# Shaping a minibinder against a prophage protein

A tryptophan, the very last residue of the target chain, lies in a site on this prophage protein that it shares with several tyrosines and acidic side chains. The binder was a 64-residue miniprotein.

Target sequence: MKRGIFVDIPNEYSNVLWKVLKSIDIAVFDWRVRNEESYLIARGELDEALFPEEPSVVEGLALKKLVKDNVYYLIFADLKAYPKGEIAIDIETYEEFKESKCEVVVLAVDAQYIQIYAKDQKAIELMYENARNQGFYVEYVTDENDGRTRLSVW

Starting binder: MRTYRVRLGPDDRVELFDADGNEIPDPSPYLPNPRLQRLIPILKNAGAQGFPPPRIRVRLPDEQ

Computed backbone of the complex, before any changes:
């Protein structure tokens, strides 16, 4: 069973999170954001934090504009998507993810890769093909190969 | 746990700052921390792109 994808990201300033996510409609969700460390780029330099420093819920359209329309250096990001109107109860494991209302988990780690989990198998395929077609190194994450014990970036 | 900020200075020396922005004179007690060790290659990669040396947040134990 496919759980999601693993994508290597280049060491550069870009809108890389949008490039990886643009094949799915992230605006339909509310997003719980926590445990992140990424920076907007202004005038060729690292500037303020990309995401709020306090744990928060971000509306999907606002998140989309933020990650699409800016240039940033993505180091850590912990984004968990819930249907609008649902209480975004925090989750820490894949088993909790499966039992929750959370639909998508996005983990950016060490400025080196993004690992994404999704319940919708069509969304997994769309993200895989999108990443491959853009030239990213991408793998499926499966029940058999997933070595991750916690859905966190630290 | 407290929030610190870390960057690499000259010759890749670790420079550590507390929440108030004051540099910690001797970062040596913090260097074994896995979170700090994990950030060192990330900071080197950022520097290799010719970026200004950033100060990146890291959460570390309160004292050493």
């Amino acid at each position: 069973m496919k759980r999601g994808i693993f994508v290597d990201i280049p060491n550069e300033y870009s809108n890389v999170l949008w490039k990886v996510l643009k094949s799915i409609d992230i605006a339909v969700f509310d997003w719980r954001v926590r445990n992140e460390e990424s920076y907007l780029i202004a005038r060729g330099e690292l500037d303020e934090a990309l995401f709020p420093e306090e744990p928060s819920v971000v509306e999907g359209l606002a998140l989309k504009k933020l990650v699409k329309d800016n240039v940033y250096y993505l180091i850590f990001a912990d984004l968990k998507a819930y249907p609008k109107g649902e209480i975004a109860i925090d989750i820490e494991t894949y088993e909790e993810f499966k039992e929750s209302k959370c639909e998508v988990v996005v983990l950016a780690v060490d400025a080196q890769y993004i690992q994404i989990y999704a319940k919708d198998q069509k969304a997994i395929e769309l993200m895989y093909e999108n990443a491959r077609n853009q030239g990213f190194y991408v793998e499926y994450v499966t029940d058999e190969n997933d070595g991750r014990t916690r859905l966190s970036v630290w | 746990m407290r929030t610190y900020r870390v960057r690499l200075g000259p010759d890749d020396r670790v420079e550590l700052f507390d929440a108030d922005g004051n540099e910690i004179p001797d970062p040596s007690p913090y260097l074994p921390n896995p979170r700090l060790q994990r950030l060192i290659p990330i900071l080197k990669n950022a520097g290799a792109q010719g970026f200004p040396p950033p100060r990146i947040r890291v959460r570390l134990p309160d004292e050493q």

All structures and outcomes here were predicted by a model, and none was checked in the laboratory. Each trial edited the incumbent, meaning the best design so far, and was compared with it. Edits always refer to the binder.

## The helix and the loop beyond it

Trial 1 made Q49A in the helix. The starting design had no reliable pose, so no contacts could be assigned to the glutamine. The calculation favored the edit, and it was kept. Ala49 rested against target Asn11 and Tyr13, suggesting a spot with room for only a small side chain.

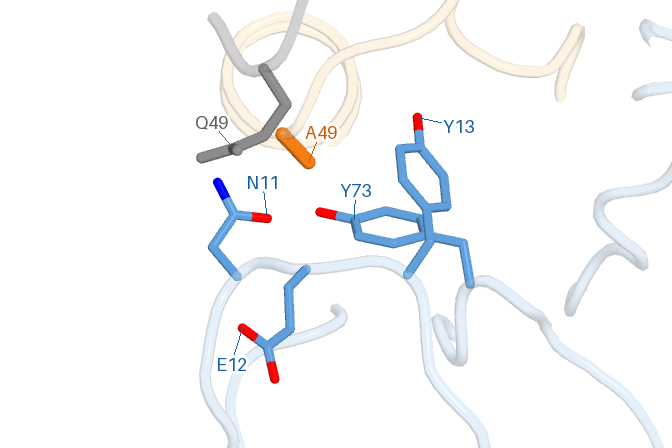
Q49A beside target Asn11, Glu12, Tyr13 and Tyr73, with the old side chain gray, the new one orange and target residues blue. These views use one predicted model apiece and draw its polar contacts as dashes; some don't hold up in repeat predictions, and the text doesn't count them.

Trial 2 tried A46S. This helix alanine lay against target Tyr73 and hydrogen-bonded through its backbone to that residue and target Tyr13. Serine was strongly disfavored, and the model could no longer place the binder convincingly. A hydroxyl may be costly to bury against the ring, and serine also supports helices less well.

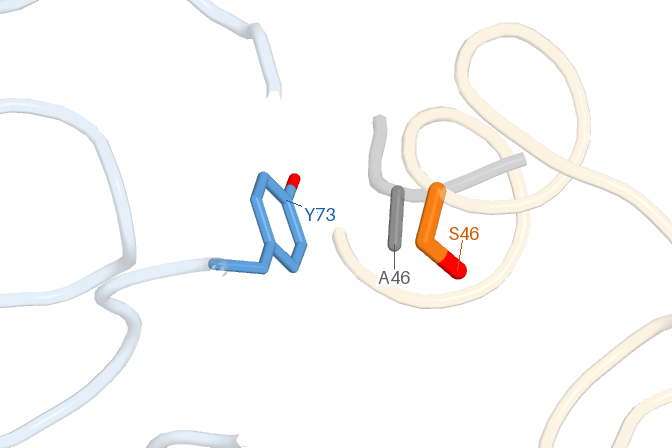
A46S next to target Tyr73.

In trial 3, I42V shortened a helix side chain that touched target Asp110. The calculation disfavored it. Valine reached target Ile75 as well as Asp110, but binder Arg5 lost its salt bridge to target Glu53, and binder Ala46 its bond to target Tyr13. The cost may have come from those indirect losses.

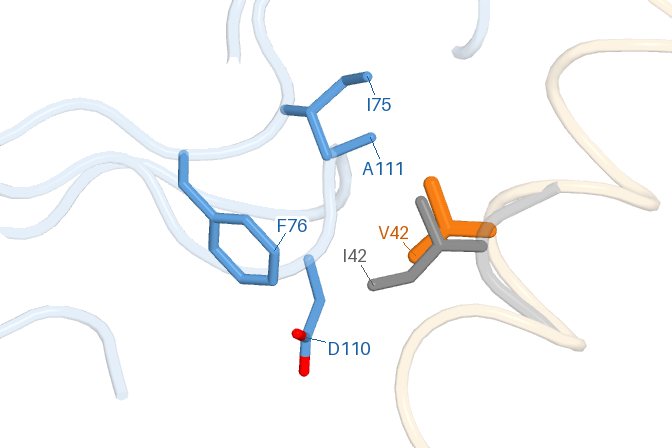
I42V among target Ile75, Phe76, Asp110 and Ala111.

Trial 4, P54G, removed a loop proline that leaned on target Tyr39. This edit was favored and joined the incumbent. Glycine made no lasting contact itself, but binder Phe51 now met target Tyr39 and Tyr73, and binder Ala49 also reached Tyr73. A more flexible loop plausibly let these neighbors settle.

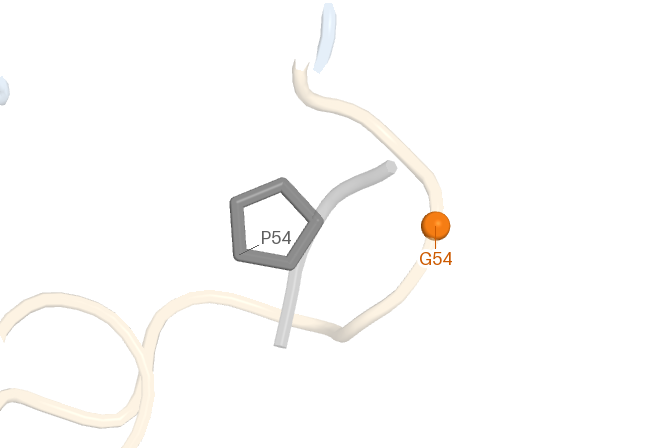
P54G, with the old binder overlaid on the new pose and no target residue near enough to draw.

## The loop, the strand and the target's tyrosines

Trial 5 paired N45R with F51L. In the helix, Asn45 made a backbone hydrogen bond to target Asn11. Phe51 made one to target Tyr13 and lay against target Tyr39 and Tyr73. The calculation had no real preference, so the incumbent stayed. Arg45 kept its bond, touched target Asn11 and Gln112, and bonded to the backbone of target Asp110, while Leu51 met target Asn11, Glu12, Tyr13 and Tyr73. Losses at binder Ala49 and Gly50 may have offset the gains.

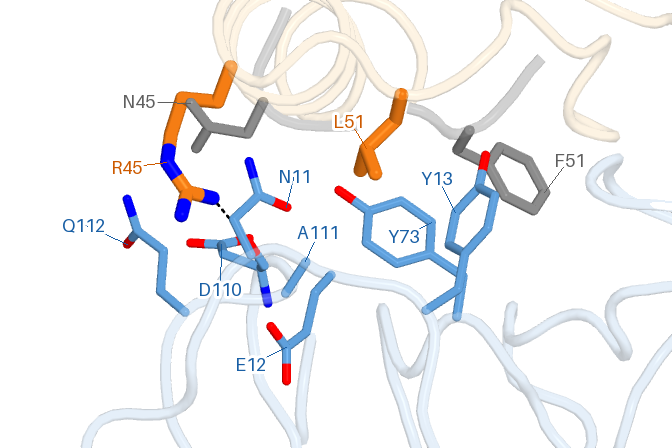
N45R and F51L near target Asn11, Tyr13, Tyr73, Asp110 and Gln112, with the old binder overlaid on the new pose.

Trial 6 combined I42V and P53T. Ile42 now touched target Phe76 and Asp110, while the loop's Pro53 had no stable partner. The pair was heavily disfavored. Val42 exchanged Phe76 for target Ile75, Thr53 found no partner either, and the pose shifted, breaking the backbone bonds from binder Gly50 and Phe51 to target Tyr13. Neither edit could be blamed alone.

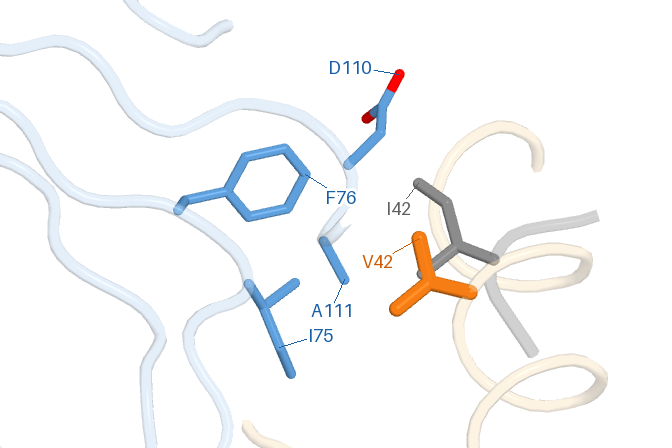
I42V with target Ile75, Phe76, Asp110 and Ala111.

Trial 7 tested F51L by itself, replacing the ring that lay on target Tyr39 and Tyr73. It was neither favored nor disfavored, and was not kept. Leucine again sat among target Asn11, Glu12, Tyr13 and Tyr73, and binder Pro52 took over the backbone bond to Tyr13. One workable loop arrangement seemed to have replaced another.

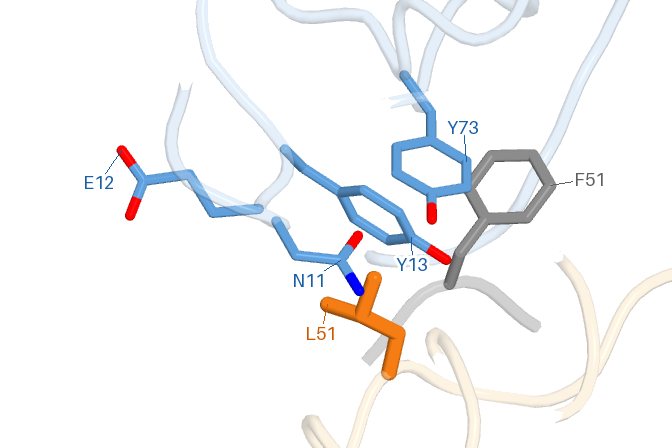
F51L near target Asn11, Glu12, Tyr13 and Tyr73, with the old binder overlaid on the new pose.

Trial 8 made R57P in the binder's third strand. The arginine formed salt bridges with target Glu37 and Glu53, plus a backbone bond to Glu37. The calculation disfavored proline by a wide margin, and no dependable pose remained. Proline lacks both the charge and the backbone NH, which this arrangement probably needed.

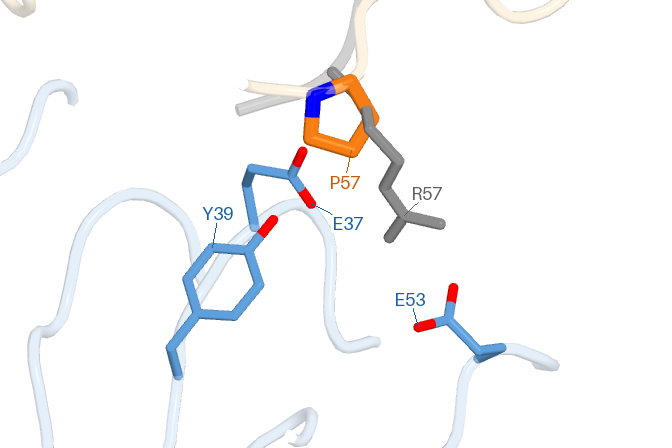
R57P overlaid on the earlier pose, near target Glu37, Tyr39 and Glu53.

Trial 9 brought F51Y together with R55A. Phe51 lay on target Tyr39 and Tyr73, and the loop's Arg55 had a backbone bond to Tyr39. The result was disfavored. Tyr51 kept the backbone bond to target Tyr13 but moved against that residue and target Gly44, while Ala55 lost steady contact. Either change could have loosened the hold on Tyr39.

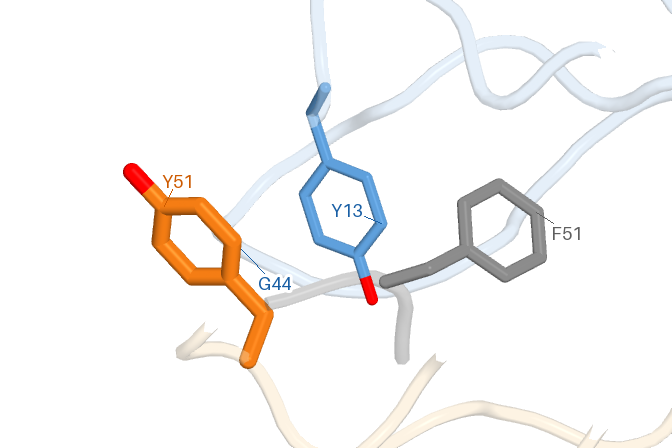
F51Y beside target Tyr13 and Gly44, with the old binder overlaid on the new pose.

Trial 10, F51W, enlarged the same ring lying on target Tyr39 and Tyr73. The calculation disfavored tryptophan. It kept both contacts and added packing with target Tyr13 and Leu46, but binder Gly50 and Arg55 lost their backbone bonds to the target. The extra bulk probably displaced the surrounding loop.

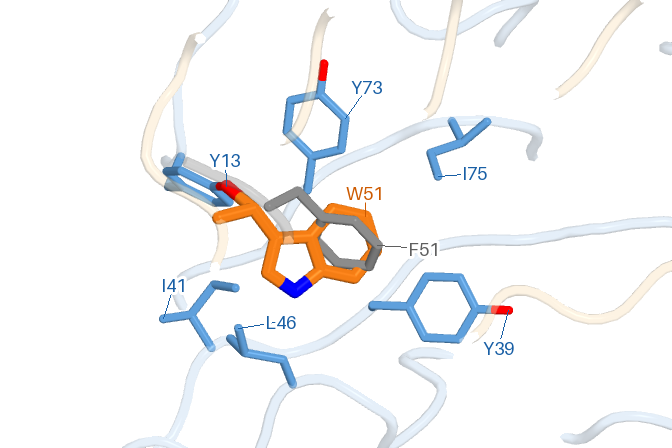
F51W among target Tyr13, Tyr39, Leu46 and Tyr73.

Trial 11, A49Q, restored glutamine where alanine touched target Asn11 and Tyr73. It was sharply disfavored, leaving the binder without a trustworthy placement. As in trial 1, the longer polar side chain seemed not to fit.

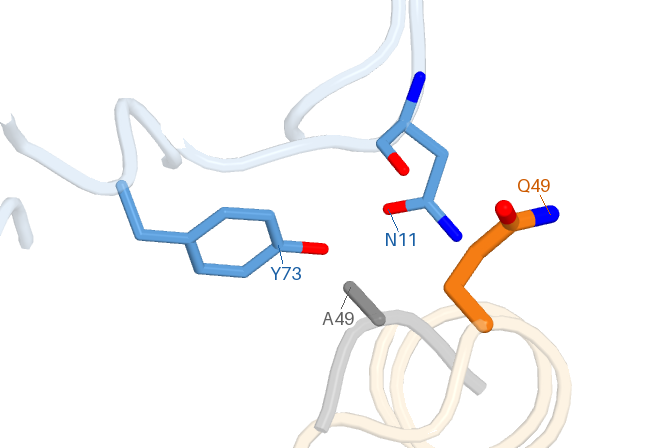
A49Q overlaid on the earlier pose, beside target Asn11 and Tyr73.

Trial 12 joined V6L and R55K. Val6, in the first strand, had no regular target contact, and Arg55 bonded through its backbone to target Tyr39. The calculation strongly disfavored the pair, and the pose became uncertain. The contacts did not explain this, since lysine retains both the charge and the backbone groups.

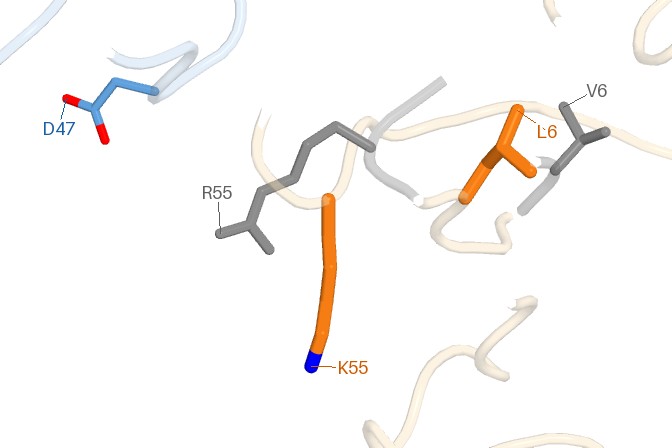
V6L and R55K, with target Asp47.

Trial 13 combined F51L and R57P, replacing the ring on target Tyr39 and Tyr73 and the arginine paired with target Glu37 and Glu53. Together they were favored, and both were carried forward. The pose shifted: Leu51 sat by target Asn11, Glu12, Tyr13 and Tyr73, while Pro57 lay against target Tyr39 and Glu48 with a backbone bond to Tyr39. New salt bridges linked binder Arg5 to target Glu48 and binder Arg35 to target Glu37. Since neither edit helped alone, leucine apparently allowed an arrangement that proline suited.

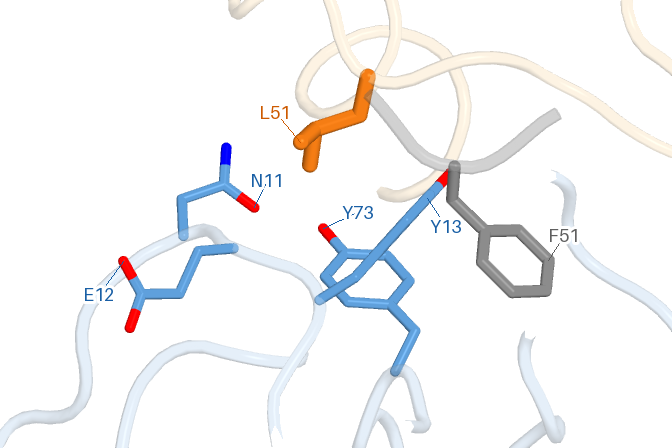
F51L with target Asn11, Glu12, Tyr13 and Tyr73, the old binder overlaid on the new pose.

## The helix face and its flanking loop

Trial 14 returned to N45R, where asparagine offered only a backbone bond to target Asn11. This time the calculation favored it, and it entered the incumbent. Arginine lay along target Asn11 and Gln112 and bonded to the backbone of target Asp110 and Ala111. Its long reach and hydrogen-bond donors suit exposed carbonyls, although trial 5 suggested that the benefit depended on the surrounding pose.

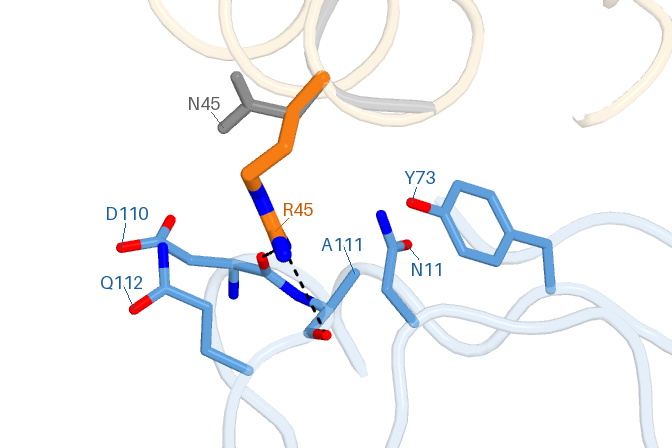
N45R near target Asn11, Asp110, Ala111 and Gln112.

Trial 15 made P53T, at a proline that only grazed target Glu45 and Leu46. Threonine was disfavored. It gained packing and a backbone-to-backbone bond with Leu46, but binder Pro52 left target Gly44 and binder Pro57 left target Glu48. Proline's hold on the loop's shape may have been worth more than the new bond.

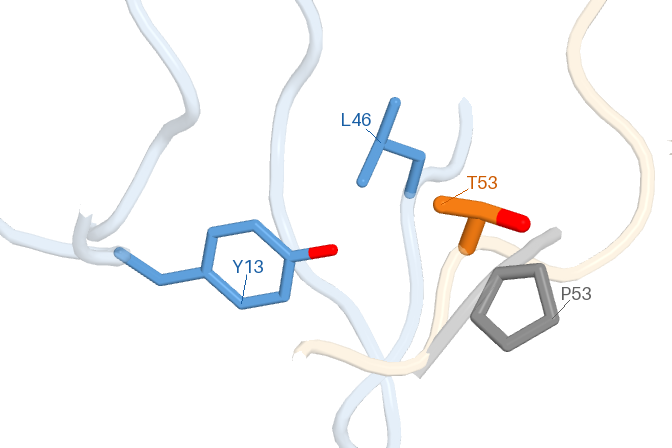
P53T beside target Tyr13 and Leu46.

Trial 16, P34A, changed a helix proline that just brushed target Trp154. The calculation was indifferent, and proline stayed. Alanine had no persistent contact, consistent with a position at the margin of the interface.

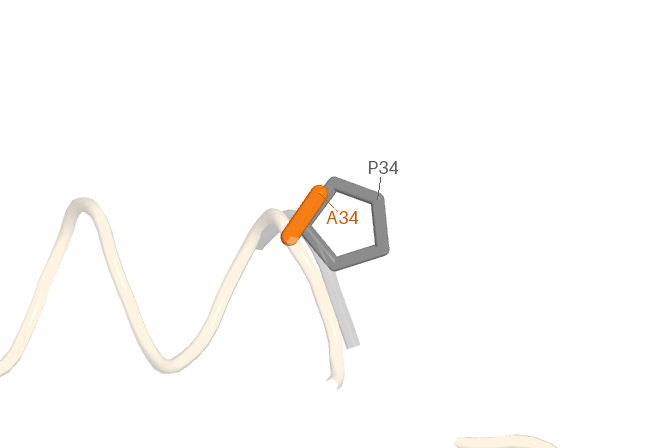
P34A, with no target residue close enough to draw.

Trial 17 paired L16V with I42V. Leu16, in the second strand, had no steady target contact, while Ile42 touched target Ile75, Phe76 and Asp110. The calculation favored the pair, and both were adopted. Val16 still had no partner, Val42 traded Phe76 for target Tyr73, and binder Arg35 gained a hydrogen bond to target Asn35. Valine at 42 had been disfavored earlier, so the shifted pose, an internal effect of L16V, or both may have made the difference.

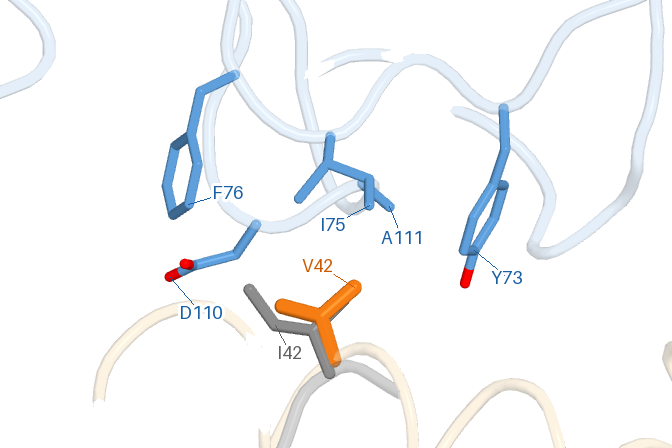
I42V among target Tyr73, Ile75, Phe76 and Asp110.

Trial 18, L51F, put phenylalanine back where leucine touched target Asn11, Glu12, Tyr13 and Tyr73. It was disfavored by a large margin. The ring retained only Glu12 and Tyr13, and binder Pro52 lost its backbone bond to Tyr13. Once interchangeable with leucine, phenylalanine apparently no longer fitted the rearranged loop.

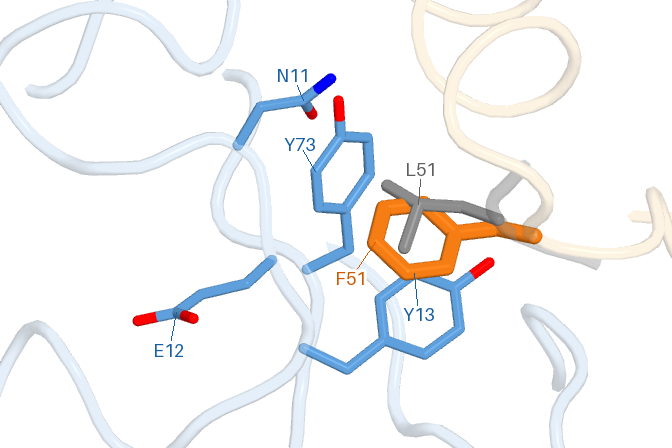
L51F with target Asn11, Glu12, Tyr13 and Tyr73.

Trial 19 combined T3D and P53T. Thr3, in the first strand, had no lasting contact, and Pro53 lightly touched target Tyr13, Glu45 and Leu46. The calculation disfavored the combination. Asp3 found no partner, and Thr53 again bonded to Leu46, but binder Leu51 lost target Tyr73 and binder Arg35 lost target Asn35. This echoed trial 15, though the aspartate may have contributed.

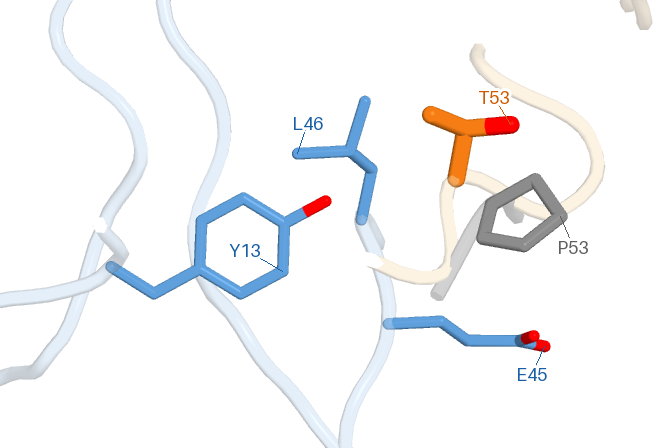
P53T near target Tyr13, Glu45 and Leu46.

## The interface as a whole

The best design came from trial 17 and carried L16V, I42V, N45R, Q49A, F51L, P54G and R57P. The calculation favored it greatly over the start, and its predicted interface was confident.

Final binder: MRTYRVRLGPDDRVEVFDADGNEIPDPSPYLPNPRLQRLIPVLKRAGAAGLPPGRIPVRLPDEQ

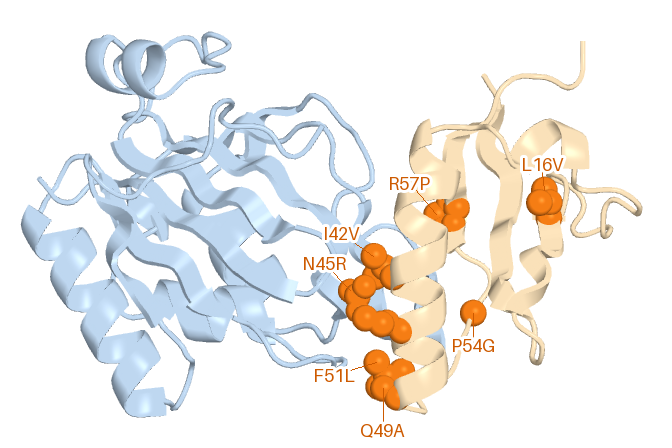
The final complex, with the target pale blue, the binder pale orange and side chains that differ from the start as orange spheres.

For this target, the predictions favored a compact nonpolar helix face, with binder Leu39, Val42 and Ala46 covering target Tyr73, Ile75 and Phe76, and a small alanine at binder position 49. Arginines surrounded that face: binder Arg5, Arg35 and Arg38 paired with target Glu48, Glu37 and Asp110, respectively, and binder Arg45 lay by target Asn11 and Gln112.

Beyond the helix, the predictions favored binder Leu51 against target Tyr13 and Tyr73, a backbone bond from binder Pro52 to Tyr13, and a loop holding Pro53 and Gly54. Binder Ile56 and Pro57 covered target Tyr39, but that proline was favored only alongside Leu51.

The binder changes to avoid were serine at 46, glutamine at 49, threonine at 53 and, in the final arrangement, an aromatic ring at 51. Extra contacts at one position often failed to help when neighboring residues lost theirs.